The target is an NTP binding protein from Hydrogenophilus.

Target sequence: MADRGVIALSGVVTVYTAHEWVDRYPAGAASITVDASGVRACDSALIALLLAWRRRANRDGATITVRNLPESAVALANIYGVASLVS

Starting nanobody, numbered sequentially along the chain: QVQLVESGGGLVQAGGSLRLSCAASGFTDIILSIWWYRQAPGKEREWVAAIFPVVDVIWYADSVKGRFTISRDNAKNTVYLQMNSLKPEDTAVYYCNVDTADSSGKYTEYWGQGTQVTVSA

Here is the predicted structure of the unmutated complex.
């Protein structure tokens, strides 16, 4: 059974809101895509969210792929030295 | 050798306070996140607080926000969970959890043994 999950990020994903997303993880999925095309504003908390989801995927033996990350989030990930951990 | 040792649990009446400690030793990799989880009898383990040192982010679960505070003393390699206004539903075993990455980007996750918190009505 091929279990696929999609997390469609949207809206404002910042220090005030990102924690609300952490449990919206598709448990049991073997392959997860995080689609960030709907994100309108973000800060470093988006990076923290991606780190949290990747660690959960690693724990579960799932693969996780991030698509359409805002350029500002990519820049922040590079500044923090964690770009390879969130892509 | 990596070790995580929780302490500070105990029995407290509702409305009371406890401070949990997680003493960490042996870490040589980058610490990506530090979490406090809890597990009540018959329930799944759930996170309650997290700190992401590299990105300076702190999270709280809605059920504990405003009552619990996570903090870190880097000099002592210790993470704390200050728990105020405790409720009977906070009764659980509390676990410290650390996620790391090595220079090649390999993730490793560590768990402590847990400390019991019991909140009486």
């Amino acid at each position: 059974m091929a279990d696929r999950g999609v997390i469609a990020l949207s809206g404002v994903v910042t220090v005030y809101t990102a924690h609300e997303w952490v449990d919206r993880y598709p448990a049991g999925a073997a392959s997860i895509t995080v689609d960030a095309s709907g994100v309108r504003a973000c800060d470093s908390a988006l990076i923290a969210l991606l780190l949290a989801w990747r660690r959960r995927a690693n724990r579960d033996g799932a693969t996780i792929t991030v698509r359409n990350l805002p350029e500002s989030a990519v820049a922040l990930a590079n500044i923090y030295g964690v770009a390879s951990l969130v892509s | 050798q990596v070790q995580l040792v929780e302490s500070g649990g105990g029995l407290v009446q509702a409305g009371g306070s406890l401070r949990l400690s997680c003493a960490a030793s042996g870490f040589t990799d980058i610490i990506l996140s530090i979490w406090w989880y809890r597990q009540a009898p018959g329930k799944e383990r759930e996170w309650v607080a997290a700190i992401f040192p590299v990105v300076d982010v702190i999270w709280y679960a809605d059920s504990v926000k405003g009552r619990f505070t996570i903090s870190r003393d880097n000099a002592k390699n210790t993470v704390y969970l200050q728990m105020n206004s405790l409720k009977p539903e906070d009764t659980a075993v509390y676990y410290c959890n650390v996620d790391t990455a090595d220079s090649s980007g390999k993730y490793t996750e560590y768990w402590g043994q847990g400390t019991q918190v019991t909140v009486s009505a």

All structures and binding effects here are computed rather than measured, so they may be mistaken.

The F52W, V54P, N97S form of the binder is predicted to grip the target far less tightly than the starting design, which remains the reference. In CDR2, Phe52 rests on target Ala48, Leu51 and Ala52, and Val54 on target Tyr80, while Asn97 in CDR3 hydrogen-bonds to target Arg55. The variant cannot be placed reliably. Tryptophan may crowd the helix, or serine may fall short of the arginine.

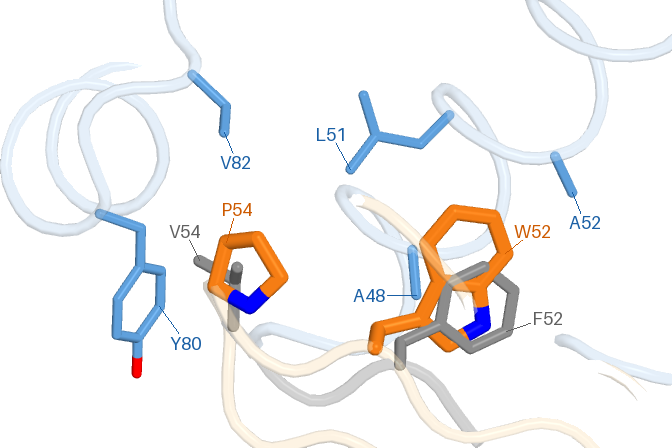
F52W and V54P near target Ala48, Leu51, Ala52 and Tyr80, with old side chains gray, new ones orange and target residues blue. In every panel, a dashed line is a polar contact in that particular model; some don't hold up in repeat predictions, and the text doesn't count them.

Following Y107E, the target is expected to be bound better than by the reference. This CDR3 tyrosine lies against target Arg54, Asn58 and Leu85, hydrogen-bonding to the leucine's backbone. Glutamate trades that bond for a salt bridge to Arg54 and a hydrogen bond to Asn58, which plausibly explains the gain. This design becomes the reference.

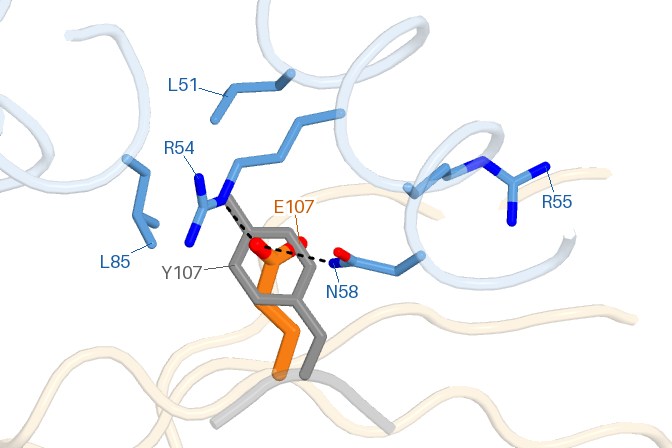
Y107E beside target Arg54, Asn58 and Leu85.

Owing to W59H and G105I, the modelled complex weakens greatly. Trp59 in CDR2 spreads across target Ala18, His19, Val22, Ala48, Leu49 and Ala52, whereas Gly105 in CDR3 only grazes the target. No dependable pose emerges, perhaps because the smaller, more polar histidine cannot cover that mostly hydrophobic patch. Neither substitution is kept.

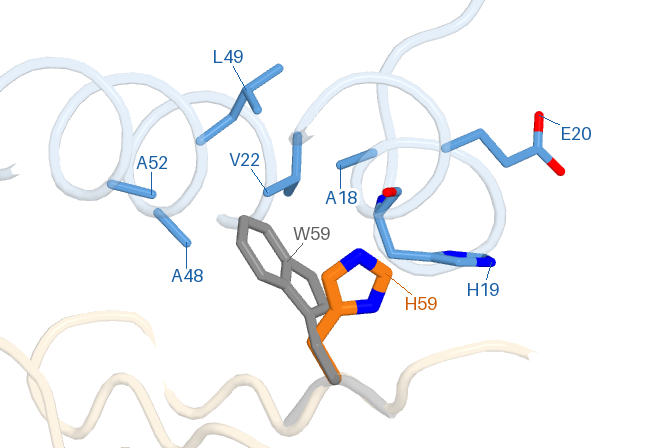
W59H laid onto the reference pose, near target Ala18, His19, Val22 and Leu49.

Given V55I, D99P and G105E, the model expects greatly diminished binding, so the reference stands. Val55 in CDR2 nestles against target Ile47, Ala48 and Tyr80, and Asp99 in CDR3 touches target Arg55. Proline could distort CDR3, which also loses flexible Gly105, but the new pose is too uncertain to tell.

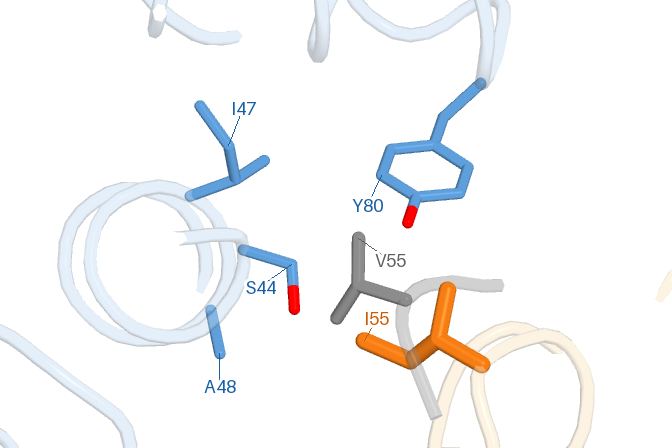
V55I laid onto the reference pose, near target Ser44, Ile47, Ala48 and Tyr80.

The L32F, S33T, F52I form has a far looser predicted grip and is dropped. In CDR1, Leu32 meets target Leu85 and Ser33 brushes target Arg55. Losing the flat ring of binder Phe52 may spoil the fit against the helix, though there is no trustworthy pose to confirm it.

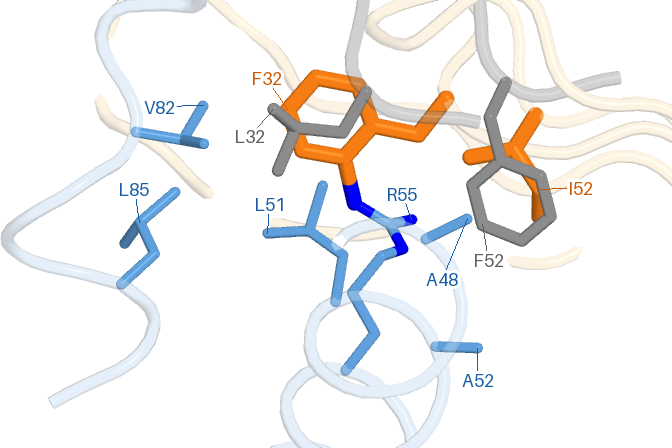
F52I and L32F near target Ala48, Leu51, Ala52 and Leu85.

Following P53L, V57K and E107Y, the target is predicted to be bound far worse, and the reference holds. In CDR2, Pro53 has no lasting contact but may shape the loop, while Val57 sits on target Ala45 and Ala48, an unpromising home for a charged lysine. Restoring binder Tyr107 also removes the salt bridge. The variant's own contacts cannot be established.

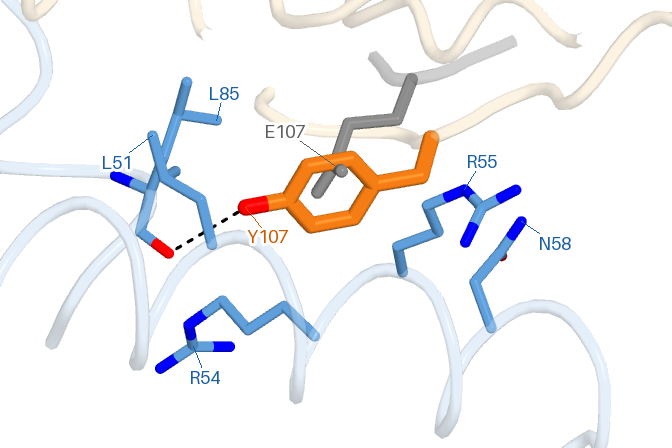
E107Y beside target Arg54, Asn58 and Leu85.

Owing to I30R and V57I, the computed complex strengthens. Ile30 in CDR1 has no steady partner, but arginine hydrogen-bonds to the backbone of target Tyr80 and Gly81. The slightly larger Ile57 keeps valine's contacts with target Ala45 and Ala48 and also reaches Ser44. Meanwhile, binder Val54 shifts from target Tyr80 to Val82, and framework Tyr37 loses a hydrogen bond to target Arg59. Either substitution could supply the gain, and both enter the reference.

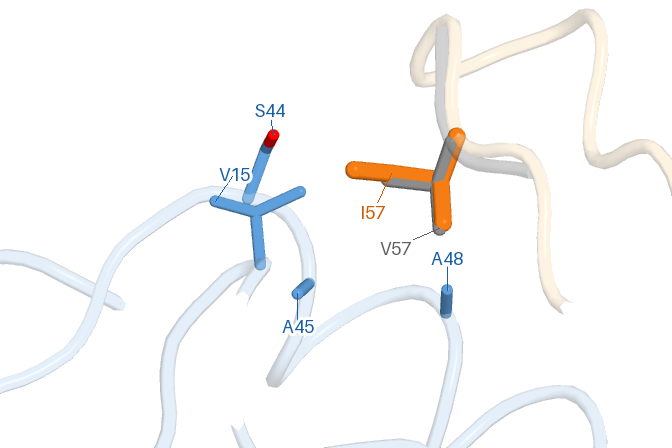
V57I beside target Ser44, Ala45 and Ala48.

Given W59I, N97R and D99N, the model expects much poorer binding, and the design is discarded. The binder docks differently: Ile59 only skims target Leu51 and Val82, and positions 97 and 99 leave target Arg55 for Tyr80. Removing both the broad tryptophan and those partners of Arg55 probably undermines the original arrangement.

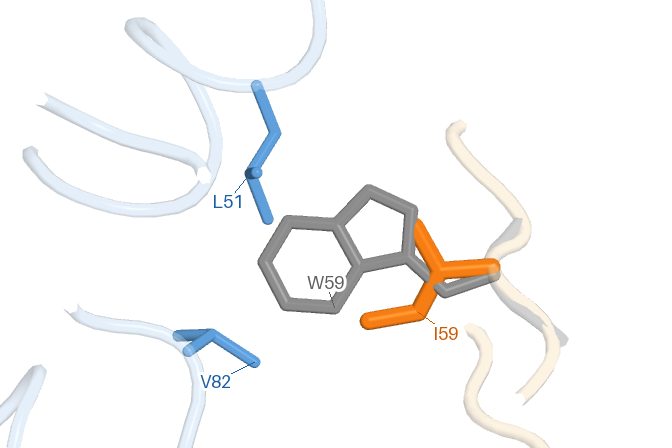
W59I near target Leu51 and Val82, with the old binder laid onto the new pose.

The R30W form is predicted to grip less tightly. Tryptophan leans on target Gly81 and Val82 but gives up arginine's hydrogen bonds to the backbone. This site seems to reward a long, flexible hydrogen-bond donor more than aromatic bulk, and binder Arg30 stays.

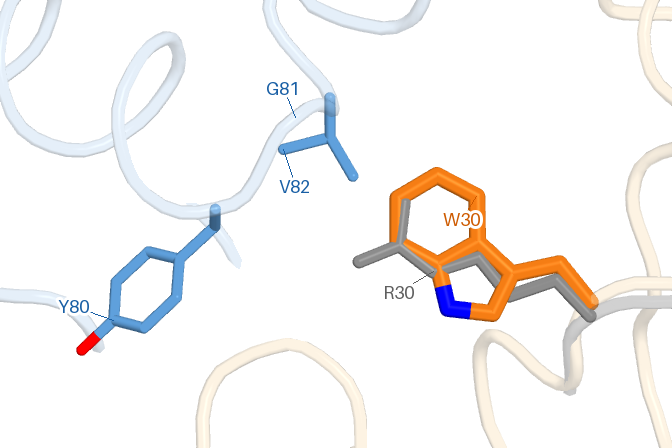
R30W beside target Tyr80, Gly81 and Val82.

Following V54I, I57W and W59S, predicted binding is far worse than the reference's. In CDR2, Ile54 adds contact with target Tyr80, and Trp57 extends to target Val15 and Ala18. However, Ser59 retains only a faint touch on target His19, and binder Phe52 loses target Leu51. A tryptophan at 57 apparently cannot stand in for the one at 59, and the design is set aside.

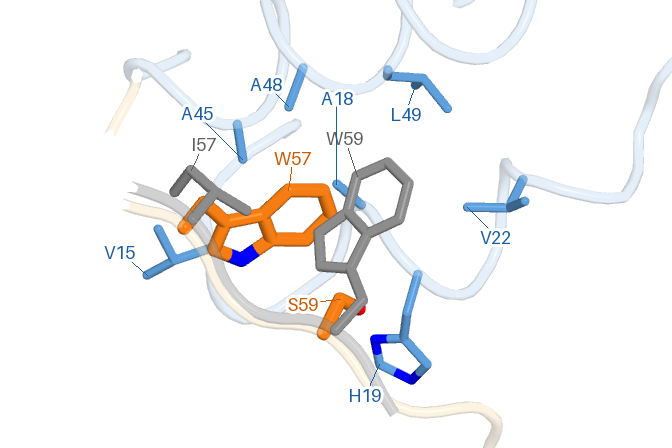
I57W and W59S near target Val15, Ala18, His19 and Ala48.

Owing to R30S and S33G, the modelled complex weakens sharply, leaving the reference unchanged. Neither new CDR1 residue holds on to the target. Binder Phe52 loses target Leu51, and Val54 slides from target Val82 back to Tyr80. Serine is probably too short to make arginine's hydrogen bonds, and glycine may loosen the loop.

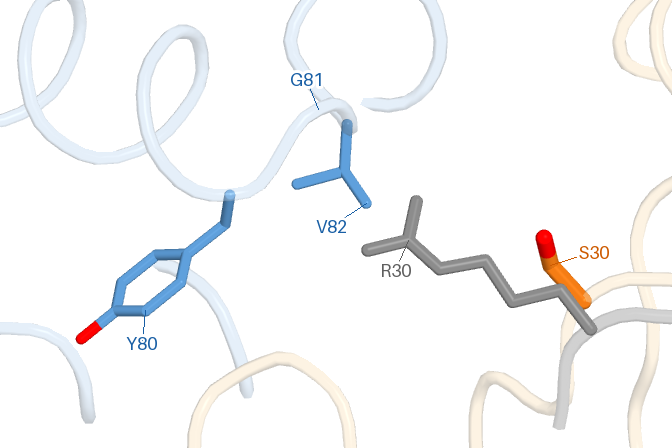
R30S beside target Tyr80, Gly81 and Val82.

Given S33F and V55L, the model expects greatly reduced binding, so neither is kept. Leu55 meets the same target residues as valine, and Phe33 gains target Leu51 and Ala52. Yet binder Phe52 loses target Ala52, and Trp59 loses target Ala18. The added ring may be displacing neighbors that already fit well.

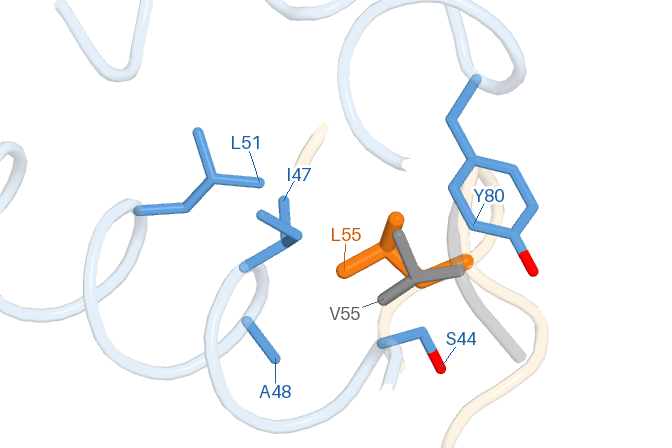
V55L beside target Ile47, Ala48 and Tyr80.

The E109Y form has a weaker predicted grip. Glu109 in CDR3 forms salt bridges with target Arg55 and Arg59. Tyrosine instead lies against Arg55 and hydrogen-bonds to target Asn58, while binder Val54 and Asp99 lose contacts. A neutral ring seems a poor exchange for charge pairing here, and the glutamate stays.

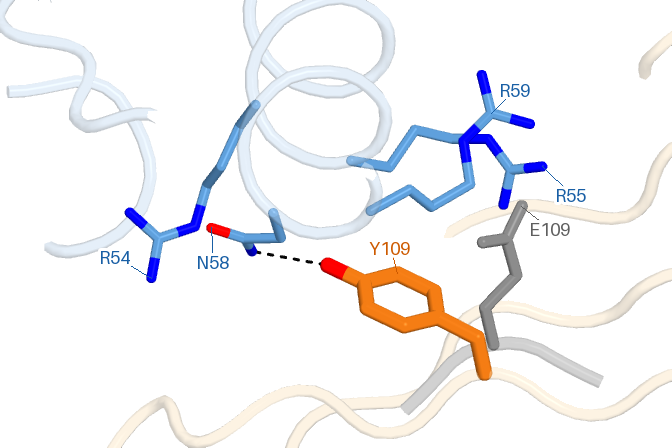
E109Y beside target Arg55, Asn58 and Arg59.

Following F52D, V55R and I57S, the target is expected to be bound far worse, and the reference is retained. These CDR2 positions cover a largely nonpolar stretch that includes target Ala45, Ile47, Ala48 and Ala52. The variant finds no convincing pose, plausibly because burying charged and polar groups there strips away their water with little in return.

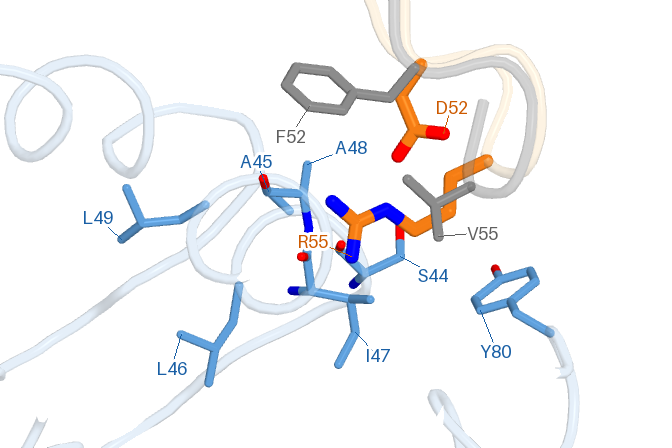
V55R and F52D laid onto the reference pose, near target Ser44, Ile47, Ala48 and Tyr80.

Owing to D29G, V54I and E107L, the predicted complex strengthens, making this design the reference. Position 29 in CDR1 has no steady contact before or after. Ile54 spans target Tyr80 and Val82, where valine reaches only the latter. Leu107 gives up glutamate's salt bridge and hydrogen bond but rests on target Arg54 and Asn58. Better nonpolar packing may offset that loss, though no single substitution can be credited.

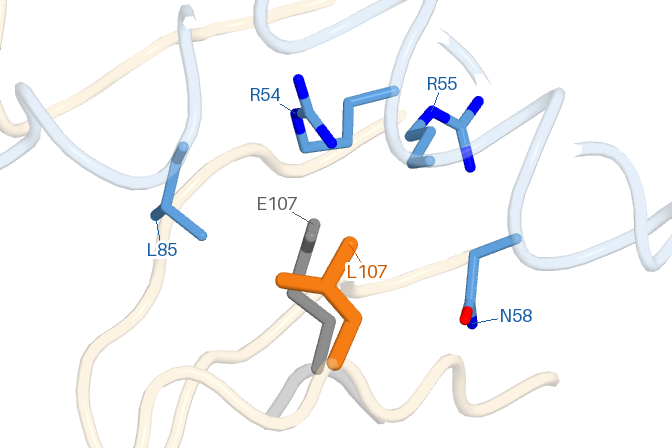
E107L beside target Arg54, Asn58 and Leu85.

Given W35E, the model expects greatly diminished binding. Trp35 in CDR1 lies against target Ala52 and Arg55, while glutamate makes no stable contact despite the nearby positive charge. Framework Trp47 also loses target Val22, and binder Trp59 loses target Ala52. The ring seems to support the surrounding interface, and it is retained.

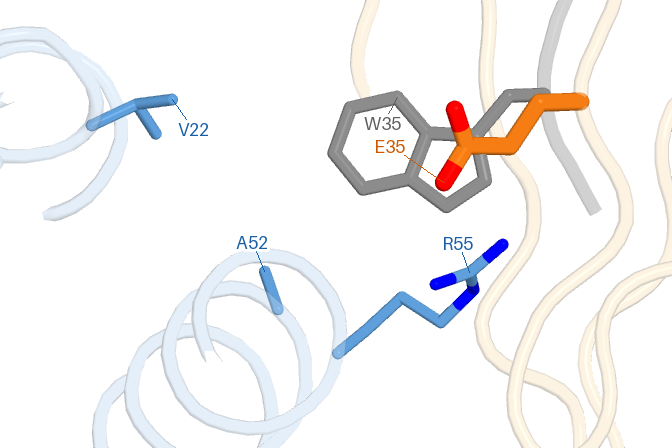
W35E near target Val22, Ala52 and Arg55.

The best design overall carries D29G, I30R, V54I, V57I and Y107L relative to the start. It is predicted to bind far better than the starting nanobody, with a confidently modelled interface.

Final sequence: QVQLVESGGGLVQAGGSLRLSCAASGFTGRILSIWWYRQAPGKEREWVAAIFPIVDIIWYADSVKGRFTISRDNAKNTVYLQMNSLKPEDTAVYYCNVDTADSSGKLTEYWGQGTQVTVSA

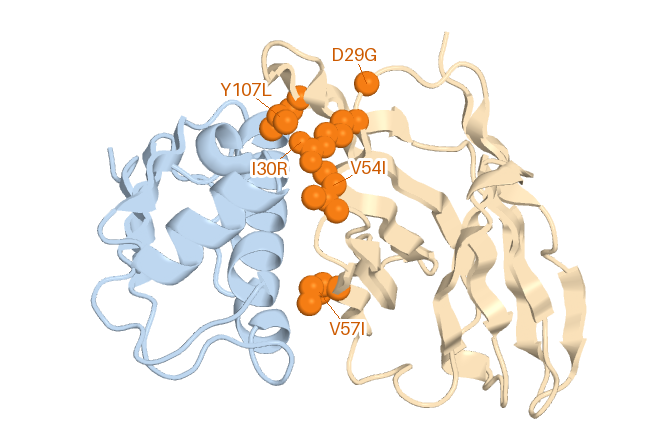
The final complex, with the target pale blue, the binder pale orange and side chains that differ from the start as orange spheres.

For this target, the predictions favor an aromatic core of binder Trp35, Phe52 and Trp59 over the helical surface around target Ala48 and Ala52. Only Trp35 is tested alone, but every design that replaces either of the others fares far worse. Beside the core, they favor branched hydrophobic side chains in CDR2: Ile54 and Val55 near target Tyr80, and Ile57 near target Ala45.

At the edges, the predictions favor binder Arg30 for hydrogen bonds to the backbone of target Tyr80 and Gly81, and binder Glu109 for salt bridges to target Arg55 and Arg59. Position 107 is more tolerant, with glutamate and leucine each appearing in an improved design. The changes to avoid are shrinking the core aromatics or crowding them with another ring, placing charges on the nonpolar patch, and trading the polar contacts at 30 and 109 for aromatic bulk.